# Reading a nanobody interface with a Mucilaginibacter protein

The target is a Mucilaginibacter protein annotated as a viral A-type inclusion protein, possibly just one domain of it, and the binder is a 121-residue nanobody.

Target: MKHLPILALIALLFFSCKDNTRDEKALLSDILKVHDKVMMKDEALMKNKSRVDSLLKLPAKDTTEKAALKSIGMKLTAADDTMGSWMNKFQTDMSGKSHDEVIKYYTDQKKQVMAVDSLVNTAISDADKYFSTHK

Starting nanobody: QVQLVETGGGSVQAGDSLTLSCAASERTDSFLIMGWYRQVPGKEREPVAALGTLPNKANYADSVEGRFTISRDNAKNTMYLRMSSLKPEDTAVYYCAADRYDPDSGLYEYWGQGTQVTVSS

Numbering runs sequentially along each chain and follows no antibody scheme. Every structure and outcome here is a computed prediction, with no binding measurements behind it.

The site is helical. In the starting model, the binder's framework lies against target Thr64, Lys70, Ser71 and Met74, while CDR2 covers the stretch around target Asp81, Thr82 and Ser85. CDR1 and CDR3 meet the target from Met114 to Thr122, and CDR3 also forms salt bridges with target Lys75.

Each mutant adds one substitution to the baseline, meaning the best design so far.

## Loop positions around the site

Pro103Glu in the binder's CDR3 produces predicted binding equivalent to the baseline's. The proline has no stable contact, and the glutamate only grazes target Lys111. The opposite charges look promising, but no salt bridge forms, and the baseline is unchanged.

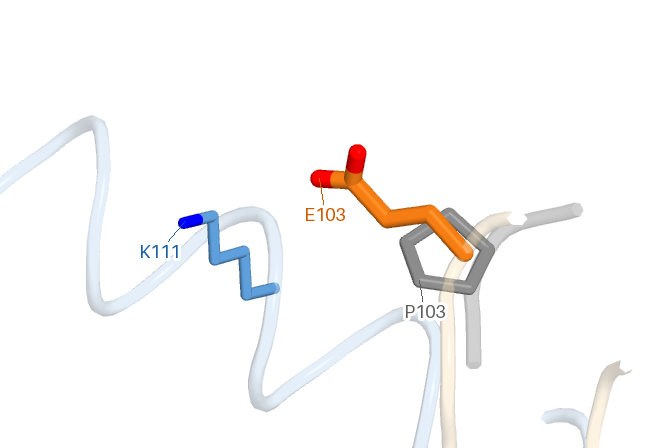
Pro103Glu beside target Lys111, with the old side chain gray, the new one orange and target residues blue. These views use one predicted model apiece and draw its polar contacts as dashes; the description keeps to bonds found in a majority of the models.

For Ser30Asp in CDR1, the computed affinity is similar to the baseline's. Neither side chain holds a contact with the target, so the added charge presumably has nothing to act on. Ser30 stays.

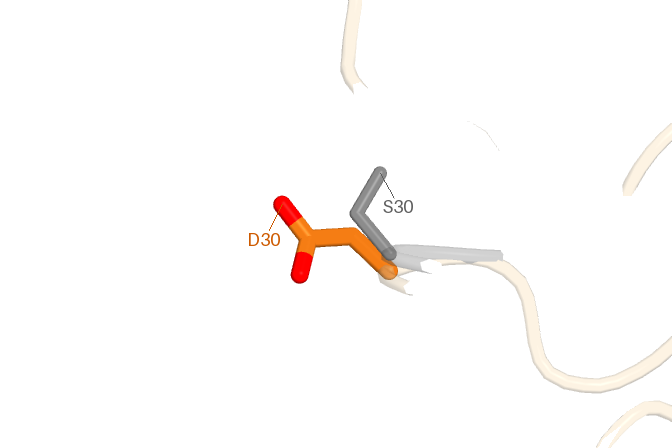
Ser30Asp, with no target residue near enough to draw.

If Leu54Val in CDR2 is tested, the prediction is that it comes out behind the baseline. Leucine rests against target Gln112 and hydrogen-bonds through its backbone to target Thr82, whereas valine just brushes target Thr82, Ser85 and Lys89. Binder Leu32 also loses target Leu119, and binder Ala50 loses target Met74. The shorter, beta-branched side chain seems to seat the loop less well, so Leu54 is kept.

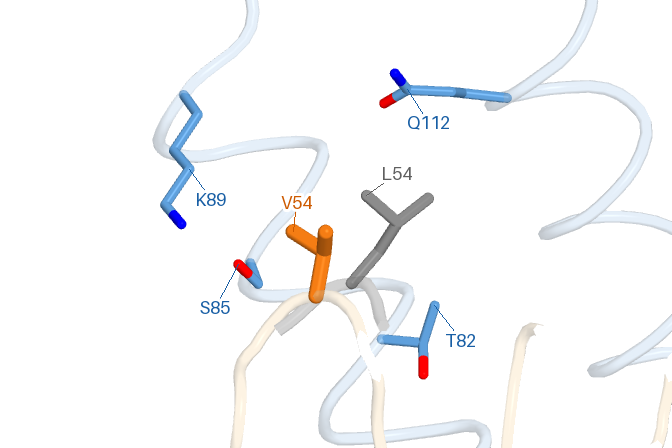
Leu54Val with target Thr82, Ser85, Lys89 and Gln112.

Modelling places Leu107Tyr in CDR3 far below the baseline. Leucine fits against target Ser118, Leu119 and Thr122, but with tyrosine the complex has no reliable predicted arrangement. The ring may be too bulky for this patch, though there are no trustworthy contacts to check that against. Leu107 remains.

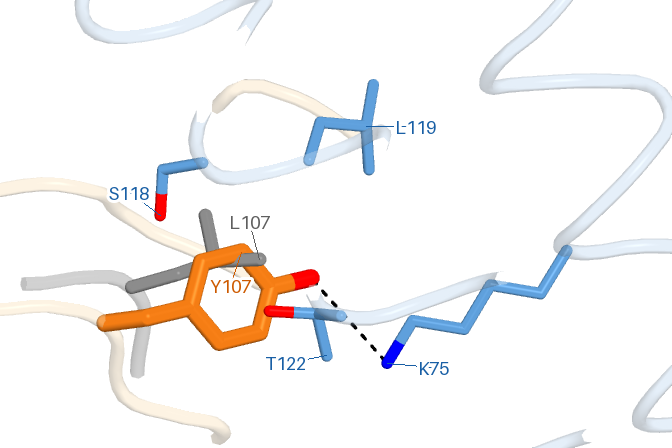
Leu107Tyr with target Lys75, Ser118, Leu119 and Thr122.

With Tyr108Glu next door, predicted binding stays put. Neither residue engages the target consistently. Binder Leu107 loses target Ser118 and binder Glu109 loses its salt bridge to target Lys75, apparently at little cost. The substitution is not carried forward.

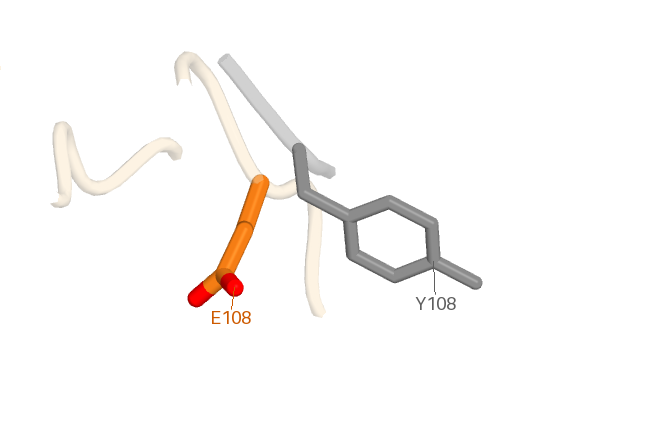
Tyr108Glu, with no target residue within drawing range.

## CDR2 and the helix around target Asp81

Asn59Leu produces tighter predicted binding than the baseline. Asparagine hydrogen-bonds to target Asp81, and leucine gives that up to lie against target Met74, Thr77 and Ala78. Binder Leu54 meanwhile trades target Gln112 for Ser85.

The likely lesson is that covering a largely nonpolar patch is worth more here than a hydrogen bond that water could equally supply. This mutant becomes the baseline.

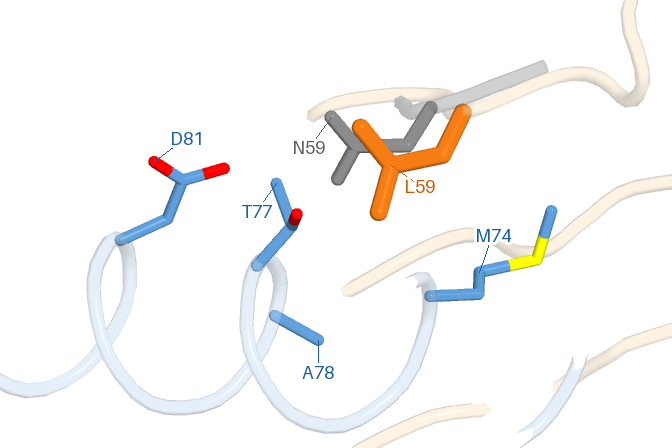
Asn59Leu with target Met74, Thr77, Ala78 and Asp81.

For Pro55Ala, computed affinity is higher than the baseline's. Proline touches target Asp81 and Ser85, and alanine keeps only Asp81, so the interesting change is at neighboring binder Leu54. Its backbone hydrogen bonding moves from target Thr82 to Ser85 and Lys89, while its packing moves from target Ser85 and Trp86 to Thr82.

Replacing the rigid ring with a small side chain plausibly lets the loop settle more favorably against the helix. Ala55 joins Leu59 in the baseline.

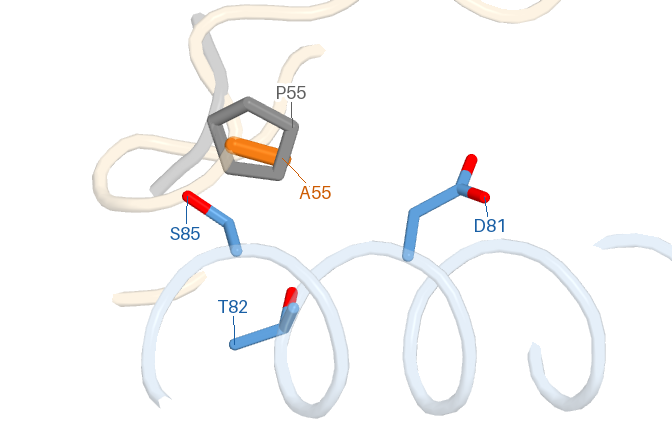
Pro55Ala with target Asp81, Thr82 and Ser85.

Gly52Leu is expected to come out ahead of the baseline. Glycine makes no lasting contact, while leucine reaches target Ala78, on the patch that binder Leu59 already touches. Some packing is lost elsewhere: binder Ala50 with target Met74, binder Ala55 with target Asp81, and binder Leu107 with target Thr122.

Filling the space over the target's small alanine with a hydrophobic group apparently outweighs those losses. Leu52 is carried forward too.

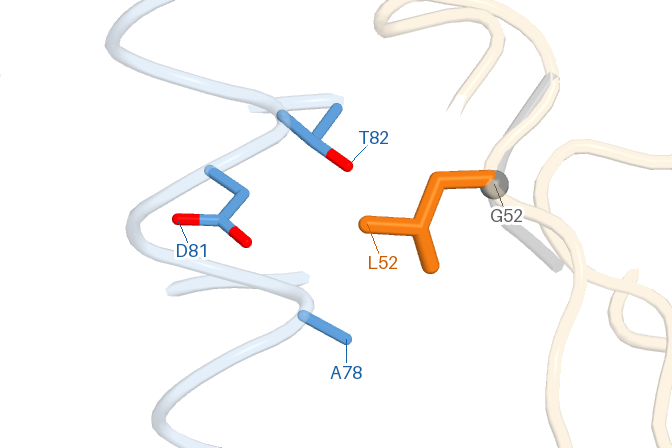
Gly52Leu with target Ala78, Asp81 and Thr82.

The prediction puts Lys57Ile below the baseline. Lysine lies along target Asp81 and forms a salt bridge with it, while isoleucine finds no stable partner. The backbone hydrogen bond from binder Leu54 to target Ser85 also disappears. This position faces a carboxylate, which probably explains why a hydrophobic replacement suits it poorly. Lys57 stays.

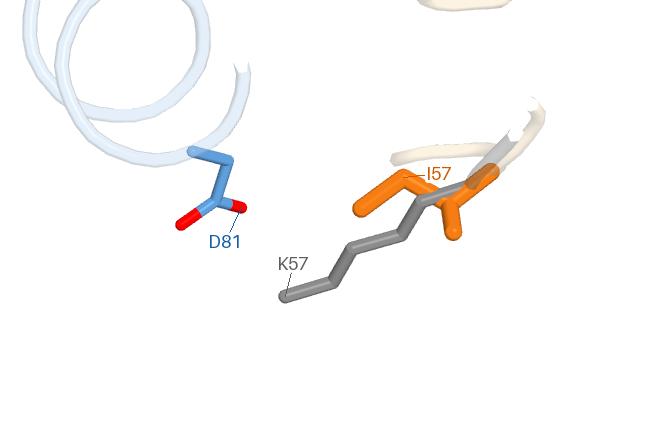
Lys57Ile with target Asp81.

With Leu54Asp, predicted binding drops sharply. In the current baseline, leucine sits against target Thr82 and Gln112 and makes backbone hydrogen bonds to target Ser85 and Lys89. Aspartate retains only the bond to Lys89, and binder Leu32 again loses target Leu119.

Taken with the valine mutant, this suggests that the position needs both leucine's reach and its nonpolar surface. Aspartate offers neither and may also pay to shed water from its charge. Leu54 is retained.

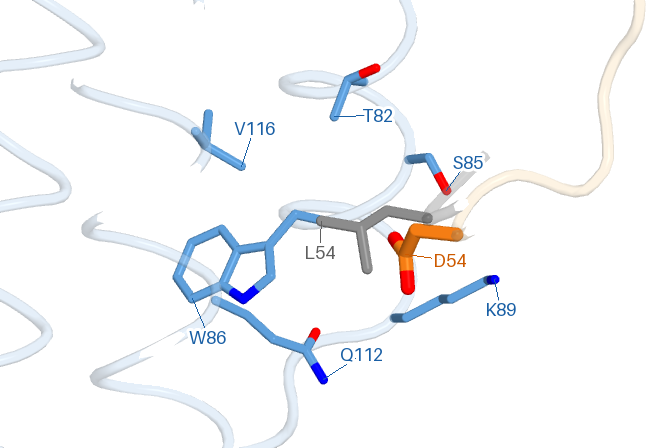
Leu54Asp with target Thr82, Ser85, Trp86, Lys89, Gln112 and Val116.

## CDR3 near target Lys111 and Met114

Pro103Glu, made this time on the baseline with the altered CDR2, produces equivalent predicted binding. Proline now rests against target Lys111, and glutamate lets go of it without forming a salt bridge. That contact seems to be worth little, and the baseline keeps Pro103.

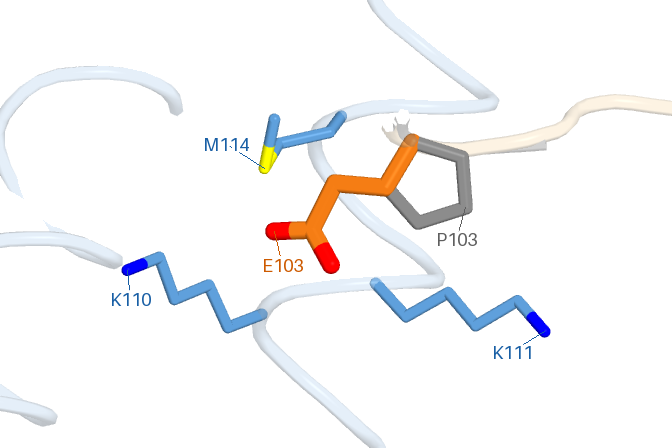
Pro103Glu with target Lys110, Lys111 and Met114.

For Tyr101Phe, modelled affinity is lower than the baseline's. Tyrosine lies across target Met114, Ala115 and Ser118. Phenylalanine shifts to target Lys111 and Gln112, with binder Pro103 picking up Met114 instead. The hydroxyl is the only chemical difference, so it may help position the ring, although no hydrogen bond from it is evident. Tyr101 stays.

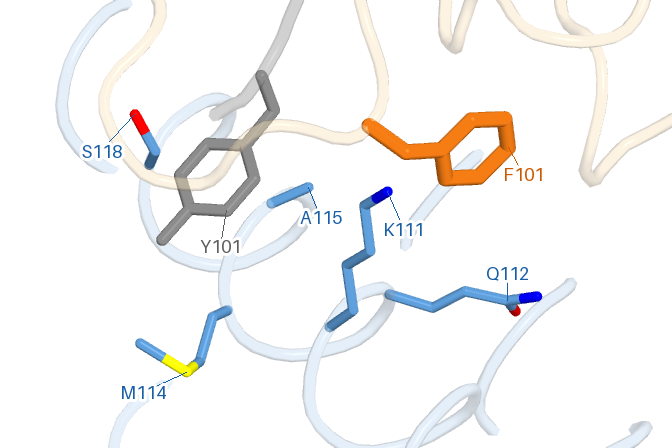
Tyr101Phe with target Lys111, Gln112, Met114, Ala115 and Ser118.

## CDR2 near target Ser85

Ala55Thr should, by prediction, fall behind the baseline. Alanine makes only glancing contact with target Asp81, Thr82, Ser85 and Lys89, and threonine skims just the last two. Binder Leu54 loses both its packing against target Thr82 and its backbone bond to target Ser85.

As with proline, a larger and more conformationally restricted residue here seems to compromise its neighbor's fit. Ala55 is kept.

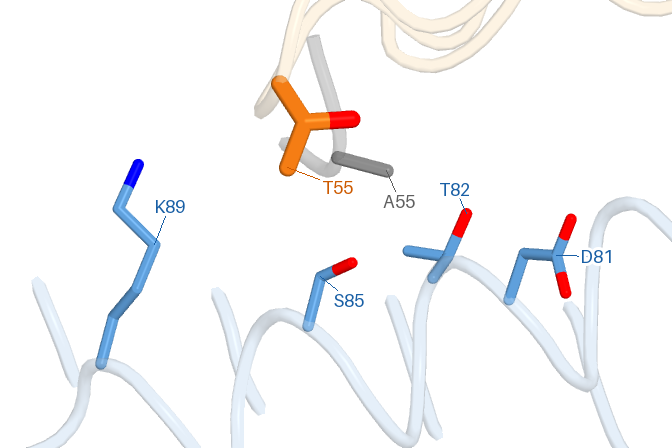
Ala55Thr with target Asp81, Thr82, Ser85 and Lys89.

## CDR1 and CDR3 around target Ala115 and Leu119

The model ranks Ile33Tyr in CDR1 level with the baseline. Isoleucine contacts target Leu119, whereas tyrosine lies against target Lys75 and Ala78. Binder Asp99 and Glu109 also regain salt bridges to target Lys75, which the starting design has but the current baseline lacks. The gains may simply offset the lost hydrophobic contact, and Ile33 remains.

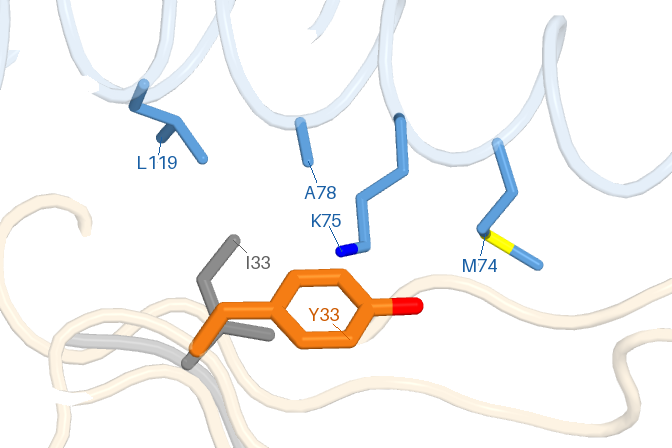
Ile33Tyr with target Met74, Lys75, Ala78 and Leu119.

With Tyr101Leu, computed binding goes down. Leucine preserves tyrosine's contacts with target Met114 and Ala115 but misses Ser118. Phenylalanine loses that contact too, so a reasonable inference is that covering this stretch takes the whole tyrosine side chain, hydroxyl included. The baseline keeps Tyr101.

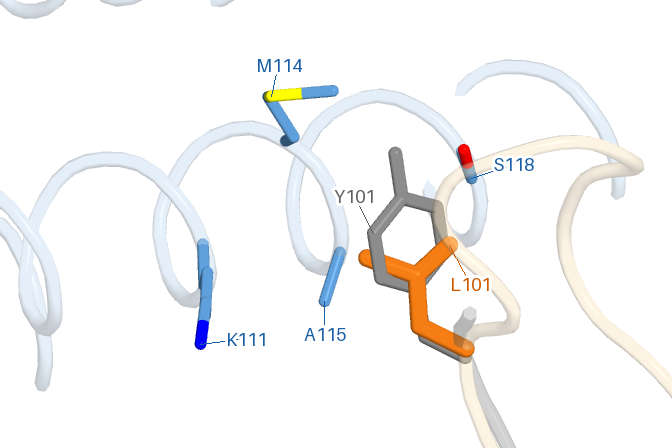
Tyr101Leu with target Lys111, Met114, Ala115 and Ser118.

## The resulting design

The best design combines Gly52Leu, Pro55Ala and Asn59Leu, all in CDR2. It is predicted to bind far better than the starting nanobody, and its interface is modelled with confidence.

Final nanobody: QVQLVETGGGSVQAGDSLTLSCAASERTDSFLIMGWYRQVPGKEREPVAALLTLANKALYADSVEGRFTISRDNAKNTMYLRMSSLKPEDTAVYYCAADRYDPDSGLYEYWGQGTQVTVSS

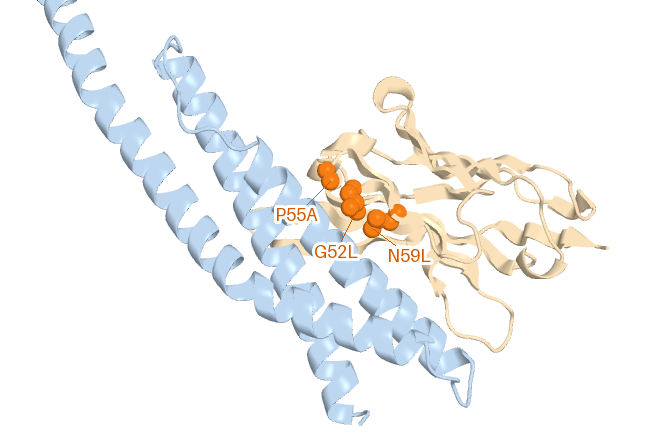
The whole final complex, with the target pale blue, the binder pale orange and the side chains that differ from the start as orange spheres.

## What this target wants from a binder

The predictions favor hydrophobic cover over target Met74, Thr77 and Ala78, supplied by binder Leu52 and Leu59. Beside that patch, they favor a positive partner for target Asp81, here binder Lys57. Binder position 54 does best with leucine, which touches target Thr82 and Gln112 while its backbone bonds to target Ser85 and Lys89. A small alanine at binder position 55 appears to support that fit.

Across target Met114 to Leu119, the models prefer tyrosine at binder position 101 and leucine at 107, with binder Leu32 and Ile33 adding nonpolar contact. Binder Glu44, Glu46 and Pro47 supply the framework contacts, including a salt bridge from Glu46 to target Lys70, but no mutant tests their importance.

In the binder, the predictions argue most strongly against aspartate at 54 and tyrosine at 107. They also disfavor valine at 54, proline or threonine at 55, isoleucine at 57, and phenylalanine or leucine at 101. Acidic residues at 30, 103 or 108 bring no predicted gain, and neither does tyrosine at 33, despite the salt bridges that come with it.